A helical surface that mixes hydrocarbon with charge sets a binder two tasks: to cover the nonpolar side chains closely, and to avoid stranding charged groups away from water. The target here, a DUF3077 domain-containing protein, offers such a surface, with leucines, valines and alanines lying among aspartates and an arginine.

Target sequence: MFEKRSQPPSTFEVAATMAAIESLHGTLSMARALVVTGRAIDLAGLDREAARLCAAVACLPGDSGRALLDPLQTLTREVDLLTGCMPRP

Starting nanobody: EVQLVESGGGLVQAGGFLRLSCELRGSPFFLYTMAWFRQAPGKEREFVAGMGSSGYTAEFVKGRFTISRDNAKSTVYLQMSSLKPEDTAIYFCARGLLGLSVRGEDEVAYWGRGTQVTVSS

Residues are numbered sequentially along each chain, without an antibody numbering scheme. The structures are models, and every effect on binding comes from a calculation rather than a measurement.

At the start, the binder's CDR1 lies against target A50, C54, T76, V79, D80 and T83. Its CDR3 supplies three leucines to the nonpolar patch and forms salt bridges with target D80 and R66. Each mutant is built on the working design, the best so far, and compared with it.

## Mutant 1: R95->N

Binder R95, in CDR3, forms a salt bridge with target D80. With asparagine there, predicted binding is sharply reduced. No reliable bound structure emerges, plausibly because a short, neutral amide cannot replace arginine's reach and charge.

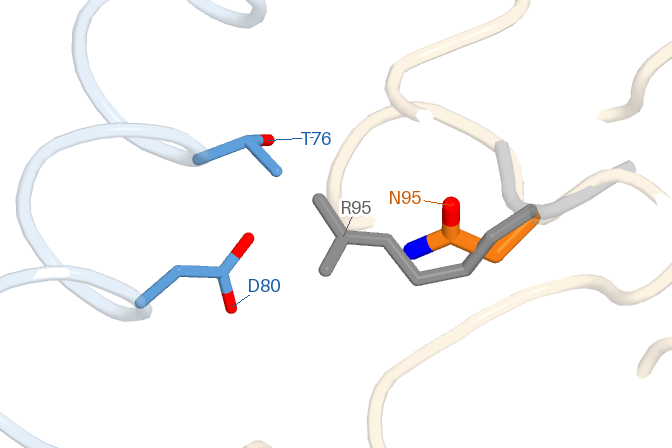
R95->N near target T76 and D80, with the old side chain gray, the new one orange and target residues blue. The close-ups each come from a single predicted structure, whose polar contacts are dashed; the description keeps to bonds found in a majority of the models.

## Mutant 2: Y56->R and L97->Y

Binder Y56, in CDR2, has no lasting target contact, while L97, in CDR3, rests on target L69, L72, Q73 and T76. Predicted binding is essentially unchanged, and neither substitution is kept. R56 also stays clear, Y97 keeps all those neighbors but L72, and binder R103 pairs with target D63. Position 97 seems able to accommodate a ring.

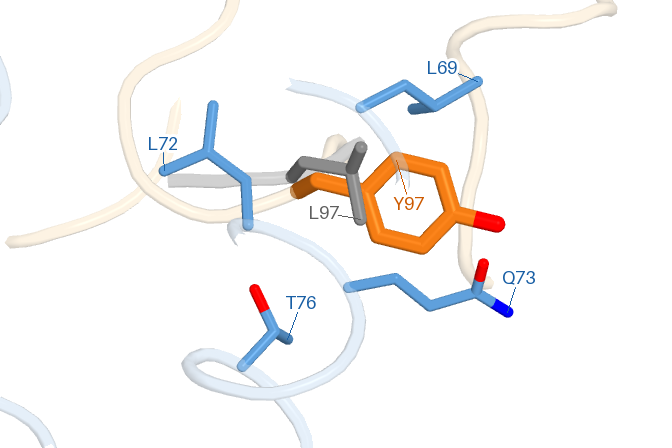
L97->Y with target L69, L72, Q73 and T76.

## Mutant 3: R95->N and L97->M

These substitutions alter the binder's partner for target D80 and the leucine beside target L69, L72, Q73 and T76. The pair is computed to be unfavorable. The model cannot place the binder with confidence, as with R95->N alone, so little can be said about methionine.

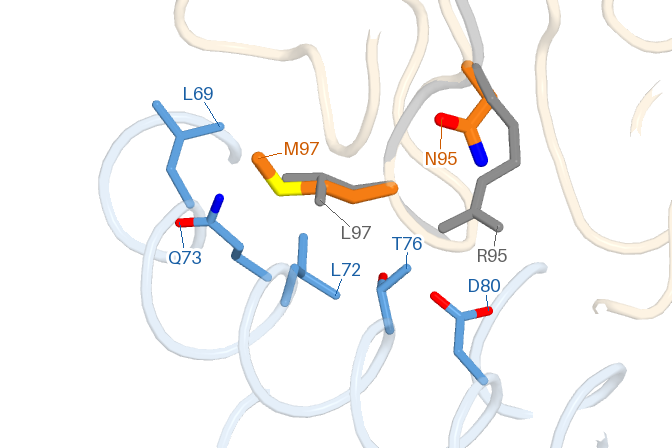
R95->N and L97->M with target L69, L72, Q73, T76 and D80.

## Mutant 4: G104->R

Binder G104, in CDR3, makes no consistent contact with the target. Arginine here is predicted to boost binding greatly, and this mutant becomes the working design. R104 forms a salt bridge with target D63 and lies against target R66, although binder L98 loses its backbone hydrogen bond to target T76. The new ion pair probably outweighs the nearby like charge, which binder D106 and E107 may help offset.

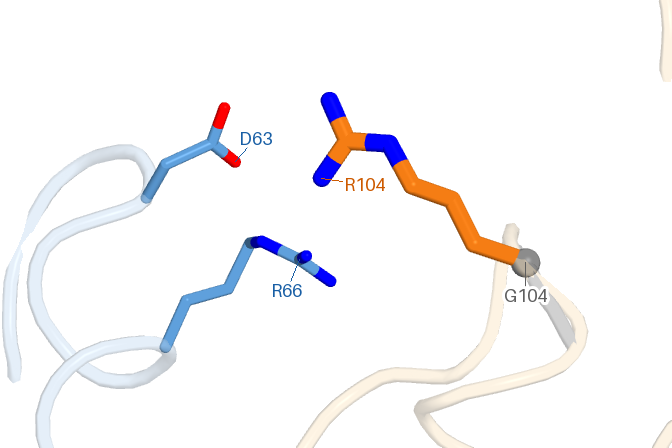
G104->R with target D63 and R66.

## Mutant 5: T57->Y

Binder T57 sits in CDR2, without a steady target contact. Predicted affinity stays about the same, so the working design stands. The tyrosine does not engage the target either, which likely explains the indifference, though binder L98 regains its hydrogen bond to target T76.

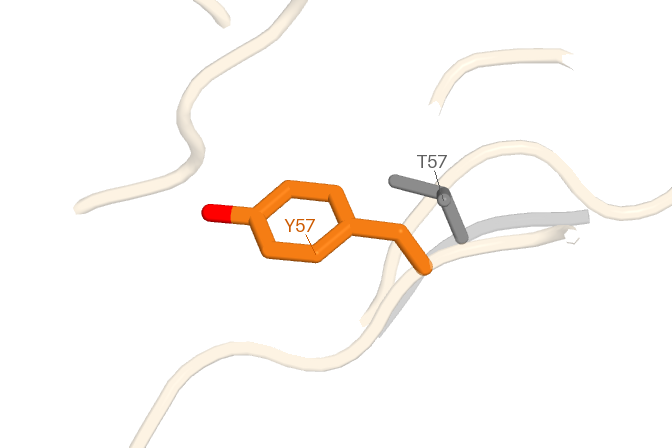
T57->Y, with no target residue near enough to draw.

## Mutant 6: Y32->R and L100->E

In the working design, CDR1 residue Y32 touches target T76 and hydrogen-bonds to D80. CDR3 residue L100 nestles among target V57, G65, L69 and L72. Predicted affinity is far lower, and the binding mode becomes uncertain. Burying glutamate among nonpolar groups should be costly, but the arginine may contribute too.

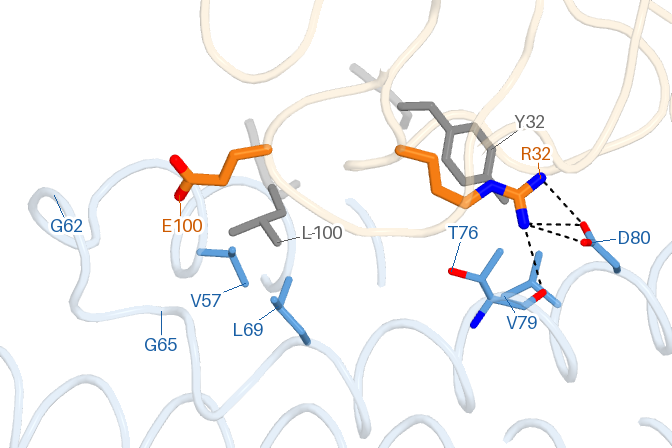
Y32->R and L100->E with target V57, G65, L69, T76, V79 and D80.

## Mutant 7: R95->K and L98->Q

Binder R95 pairs with target D80, and L98, in CDR3, contacts target C54 and L75. Together the substitutions are predicted to diminish binding severely. No dependable complex is found. Lysine keeps the charge without arginine's flat hydrogen-bonding group, and glutamine brings polarity to a greasy spot; either could be responsible.

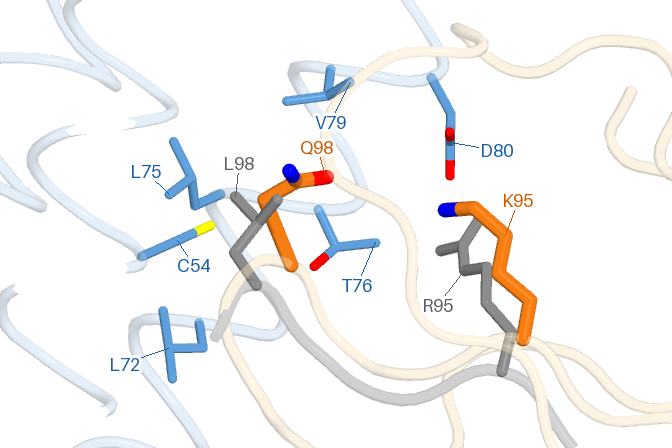
R95->K and L98->Q with target C54, L72, L75, T76, V79 and D80.

## Mutant 8: E107->D

Binder E107, in CDR3, forms a salt bridge with target R66. Shortening it by one methylene is computed to be strongly unfavorable. Yet the bridge survives, while binder L97 loses target L69 and L98 regains its hydrogen bond to target T76. The shorter acid may pull the loop out of position, although these contacts hardly explain so large an effect.

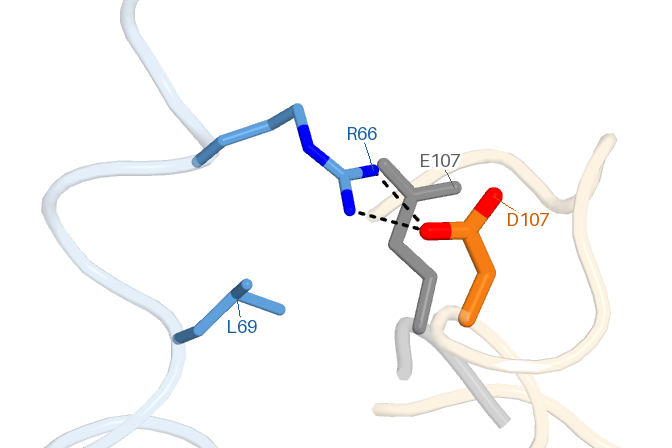
E107->D with target R66 and L69.

## Mutant 9: G96->Y and L98->A

Within CDR3, G96 has no regular target partner, and L98 covers target C54 and L75. Predicted binding is greatly reduced. Without a trustworthy structure, the cause stays open: tyrosine may crowd a loop that needs glycine's flexibility, or alanine may supply neither packing nor rigidity.

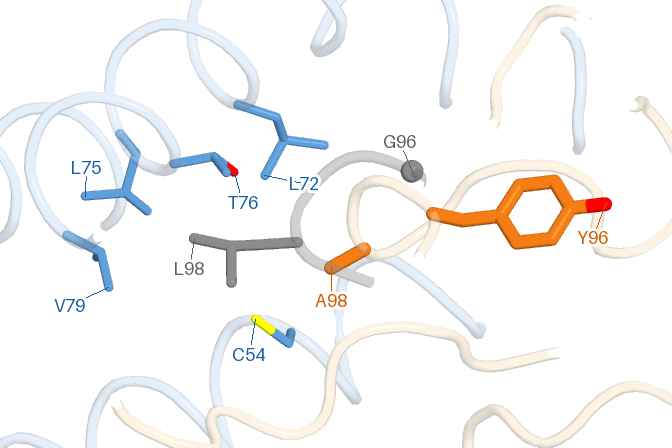
G96->Y and L98->A with target C54, L72, L75, T76 and V79.

## Mutant 10: L100->F

Binder L100 occupies the patch formed by target V57, G65, L69 and L72. Phenylalanine gives much lower predicted affinity. The ring touches the same residues, while binder Y110 replaces Y32 as a hydrogen-bond partner of target D80, and L98 again bonds to target T76. The contacts offer no clear explanation; a flat ring may simply fit less well than leucine.

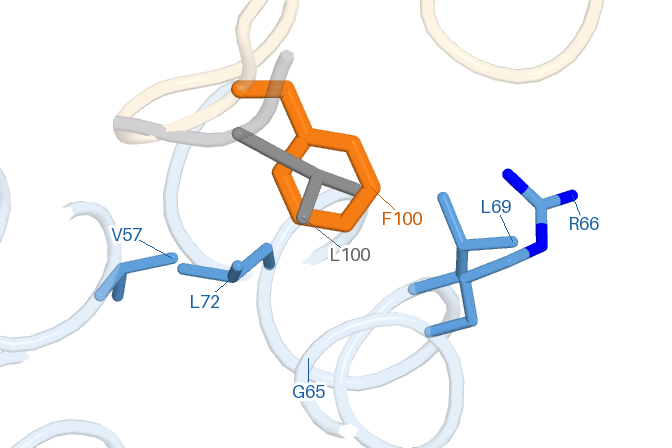
L100->F with target V57, G65, R66, L69 and L72.

## Mutant 11: T57->Y and L98->P

Binder T57 lies away from the interface, whereas L98 meets target C54 and L75. Predicted binding is improved, and both substitutions enter the working design. Y57 remains out of contact, and P98 sits against target L72. Binder F30 picks up target A51, while Y32 loses its hydrogen bond to target D80. Since T57->Y alone made no appreciable difference, proline is the likely cause, perhaps by stiffening CDR3 in a suitable shape.

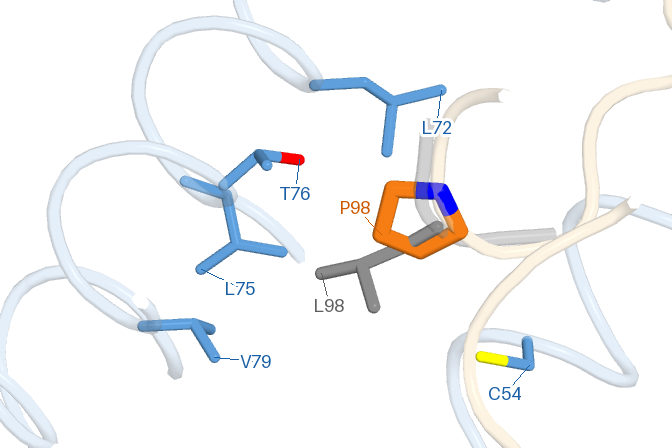
L98->P with target C54, L72, L75, T76 and V79.

## Mutant 12: L31->V

CDR1 residue L31 now spans target A50, C54 and V79. Valine is predicted to diminish binding. It only grazes target C54, and the loop's contacts shift: binder F30 leaves target D47 and A51, P28 trades target V79 for T83, and F29 meets target L43 and L82. Valine appears too short to bridge the patch.

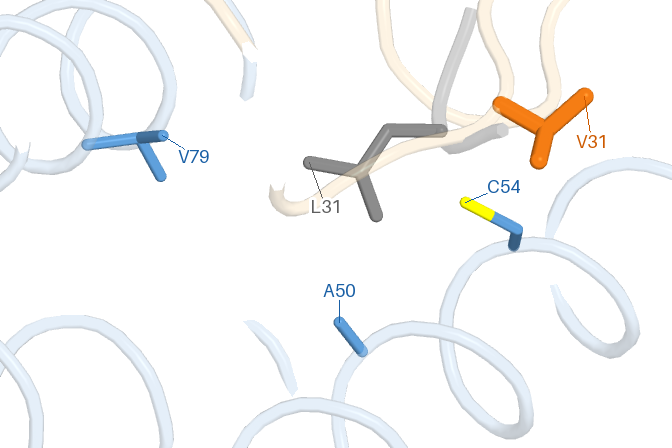
L31->V with target A50, C54 and V79.

## Mutant 13: R95->G

This substitution removes the binder side chain that pairs with target D80. Predicted affinity is lower. G95 makes no stable contact, binder S27 loses its hydrogen bond to target D80, and L31 leaves target A50 and C54. New contacts from binder F30 to target A50 and Y110 to target T76 apparently do not compensate. The arginine may help position CDR1 as well as supply charge.

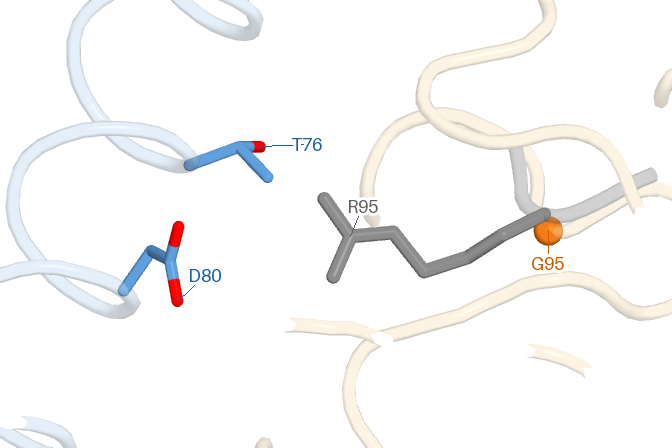
R95->G with target T76 and D80.

## Mutant 14: G99->N and L100->I

In CDR3, G99 brushes target C54, V57 and A58, next to L100 on target V57, G65, L69 and L72. The combination is computed to be highly unfavorable, and no convincing bound arrangement results. There may be no room for a side chain at 99, or isoleucine's branch near the backbone may spoil the fit.

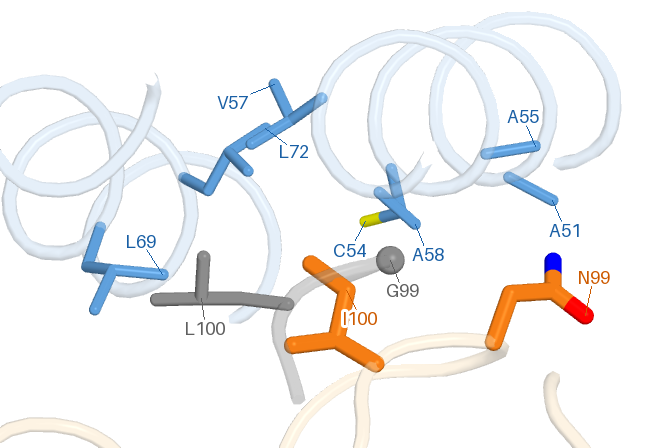
G99->N and L100->I with target C54, V57, A58, L69 and L72.

## Mutant 15: P98->M and L100->Y

Binder P98 contacts target L72, which L100 also touches along with target V57, G65 and L69. Predicted binding is reduced. M98 reaches target A50, C54 and L75, Y100 adds target R66 to the leucine's neighbors, and binder F30 loses target A51. Wider contact need not mean a better fit: lost proline rigidity and an awkward ring are both possible causes.

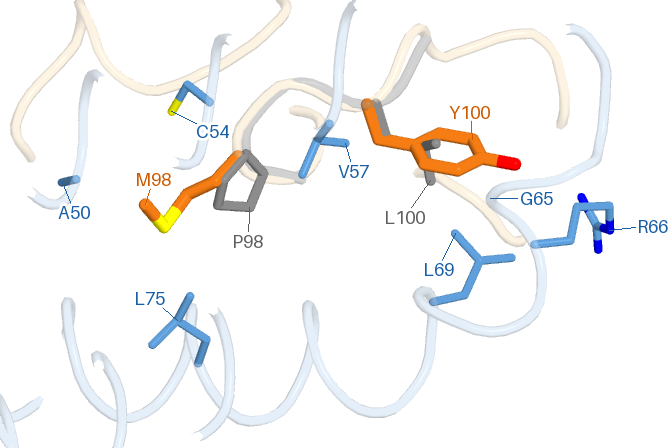
P98->M and L100->Y with target A50, C54, V57, G65, R66, L69 and L75.

## Mutant 16: P98->K and D106->S

In CDR3, P98 leans on target L72, and D106 forms a salt bridge with target R66. Predicted affinity falls steeply, and the binder's placement is unresolved. The mutant both brings a charge toward nonpolar surface and removes an ion pair, so the likely costs cannot be separated.

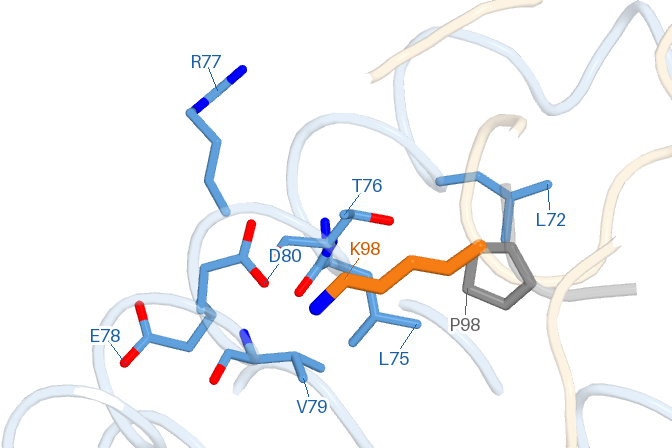
P98->K, laid onto the earlier design's pose, with target L72, L75, T76, V79 and D80.

## Mutant 17: Y32->F and Y110->N

Binder Y32 now simply rests on target T76, while Y110, in CDR3, has no persistent target contact. The pair is computed to be favorable and joins the working design. F32 still touches target T76, N110 stays clear, and binder F30 loses target A51. Shedding a hydroxyl that no longer bonds to the target might help, but the contacts do not explain the gain or assign it to either substitution.

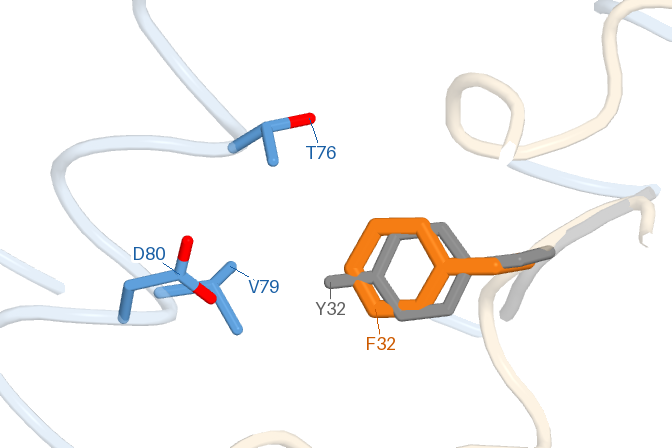
Y32->F with target T76, V79 and D80.

## Mutant 18: G26->V

CDR1 residue G26 lightly touches target D80 and T83. Valine is predicted to diminish binding substantially. It only skims target V79, D80 and T83. Binder S27 loses its hydrogen bond to target D80, L31 leaves target V79, and L100 leaves target L69, despite added contacts from binder F30 and F32. Glycine probably permits a backbone shape that valine resists.

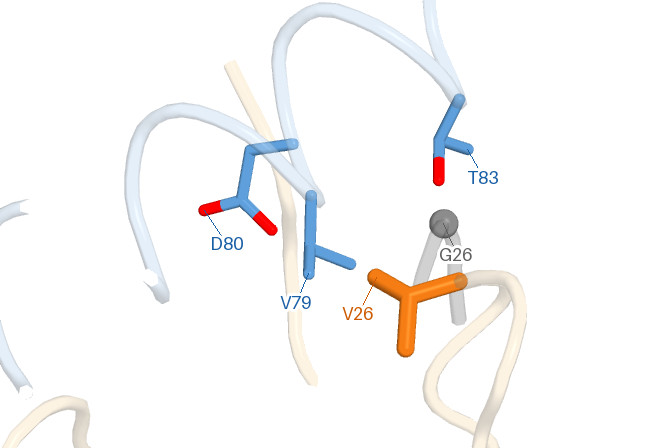
G26->V with target V79, D80 and T83.

## The resulting design

The best design overall is mutant 17, carrying Y32->F, T57->Y, L98->P, G104->R and Y110->N. Its interface is modelled with confidence, and its predicted binding is far better than that of the starting nanobody.

Final sequence: EVQLVESGGGLVQAGGFLRLSCELRGSPFFLFTMAWFRQAPGKEREFVAGMGSSGYYAEFVKGRFTISRDNAKSTVYLQMSSLKPEDTAIYFCARGLPGLSVRREDEVANWGRGTQVTVSS

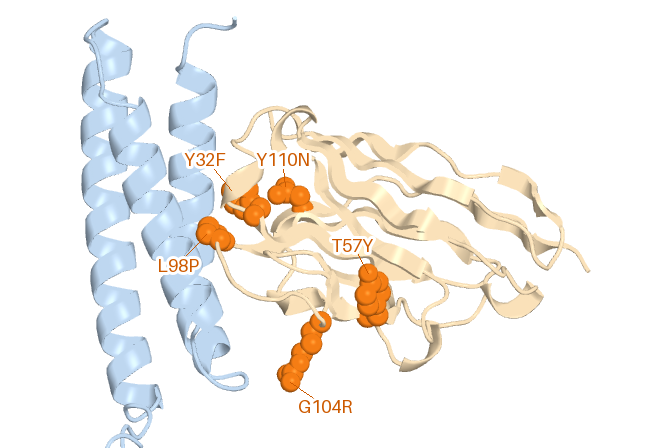
The final complex, with the target pale blue, the binder pale orange and side chains that differ from the start as orange spheres.

## What this target wants

The predictions favor a nonpolar center flanked by matched charges. At one end, binder R95 and S27 engage target D80. At the other, binder R104 pairs with target D63, and binder D106 and E107 pair with target R66, with glutamate preferred to aspartate at 107.

Between them, the models favor leucine at binder position 100 for target V57, G65, L69 and L72, and leucine at 31 for target A50, C54 and V79. Proline suits 98, leucine or apparently tyrosine serves at 97, and an aromatic ring at 32 covers target T76. Binder positions 56 and 57 seem to contribute little.

The predictions argue against replacing R95, shortening L31 or E107, putting phenylalanine at 100, or exchanging G26 for valine. Polar residues at 98 or 100 and side chains at G96 or G99 also look risky, though they appear only in double substitutions.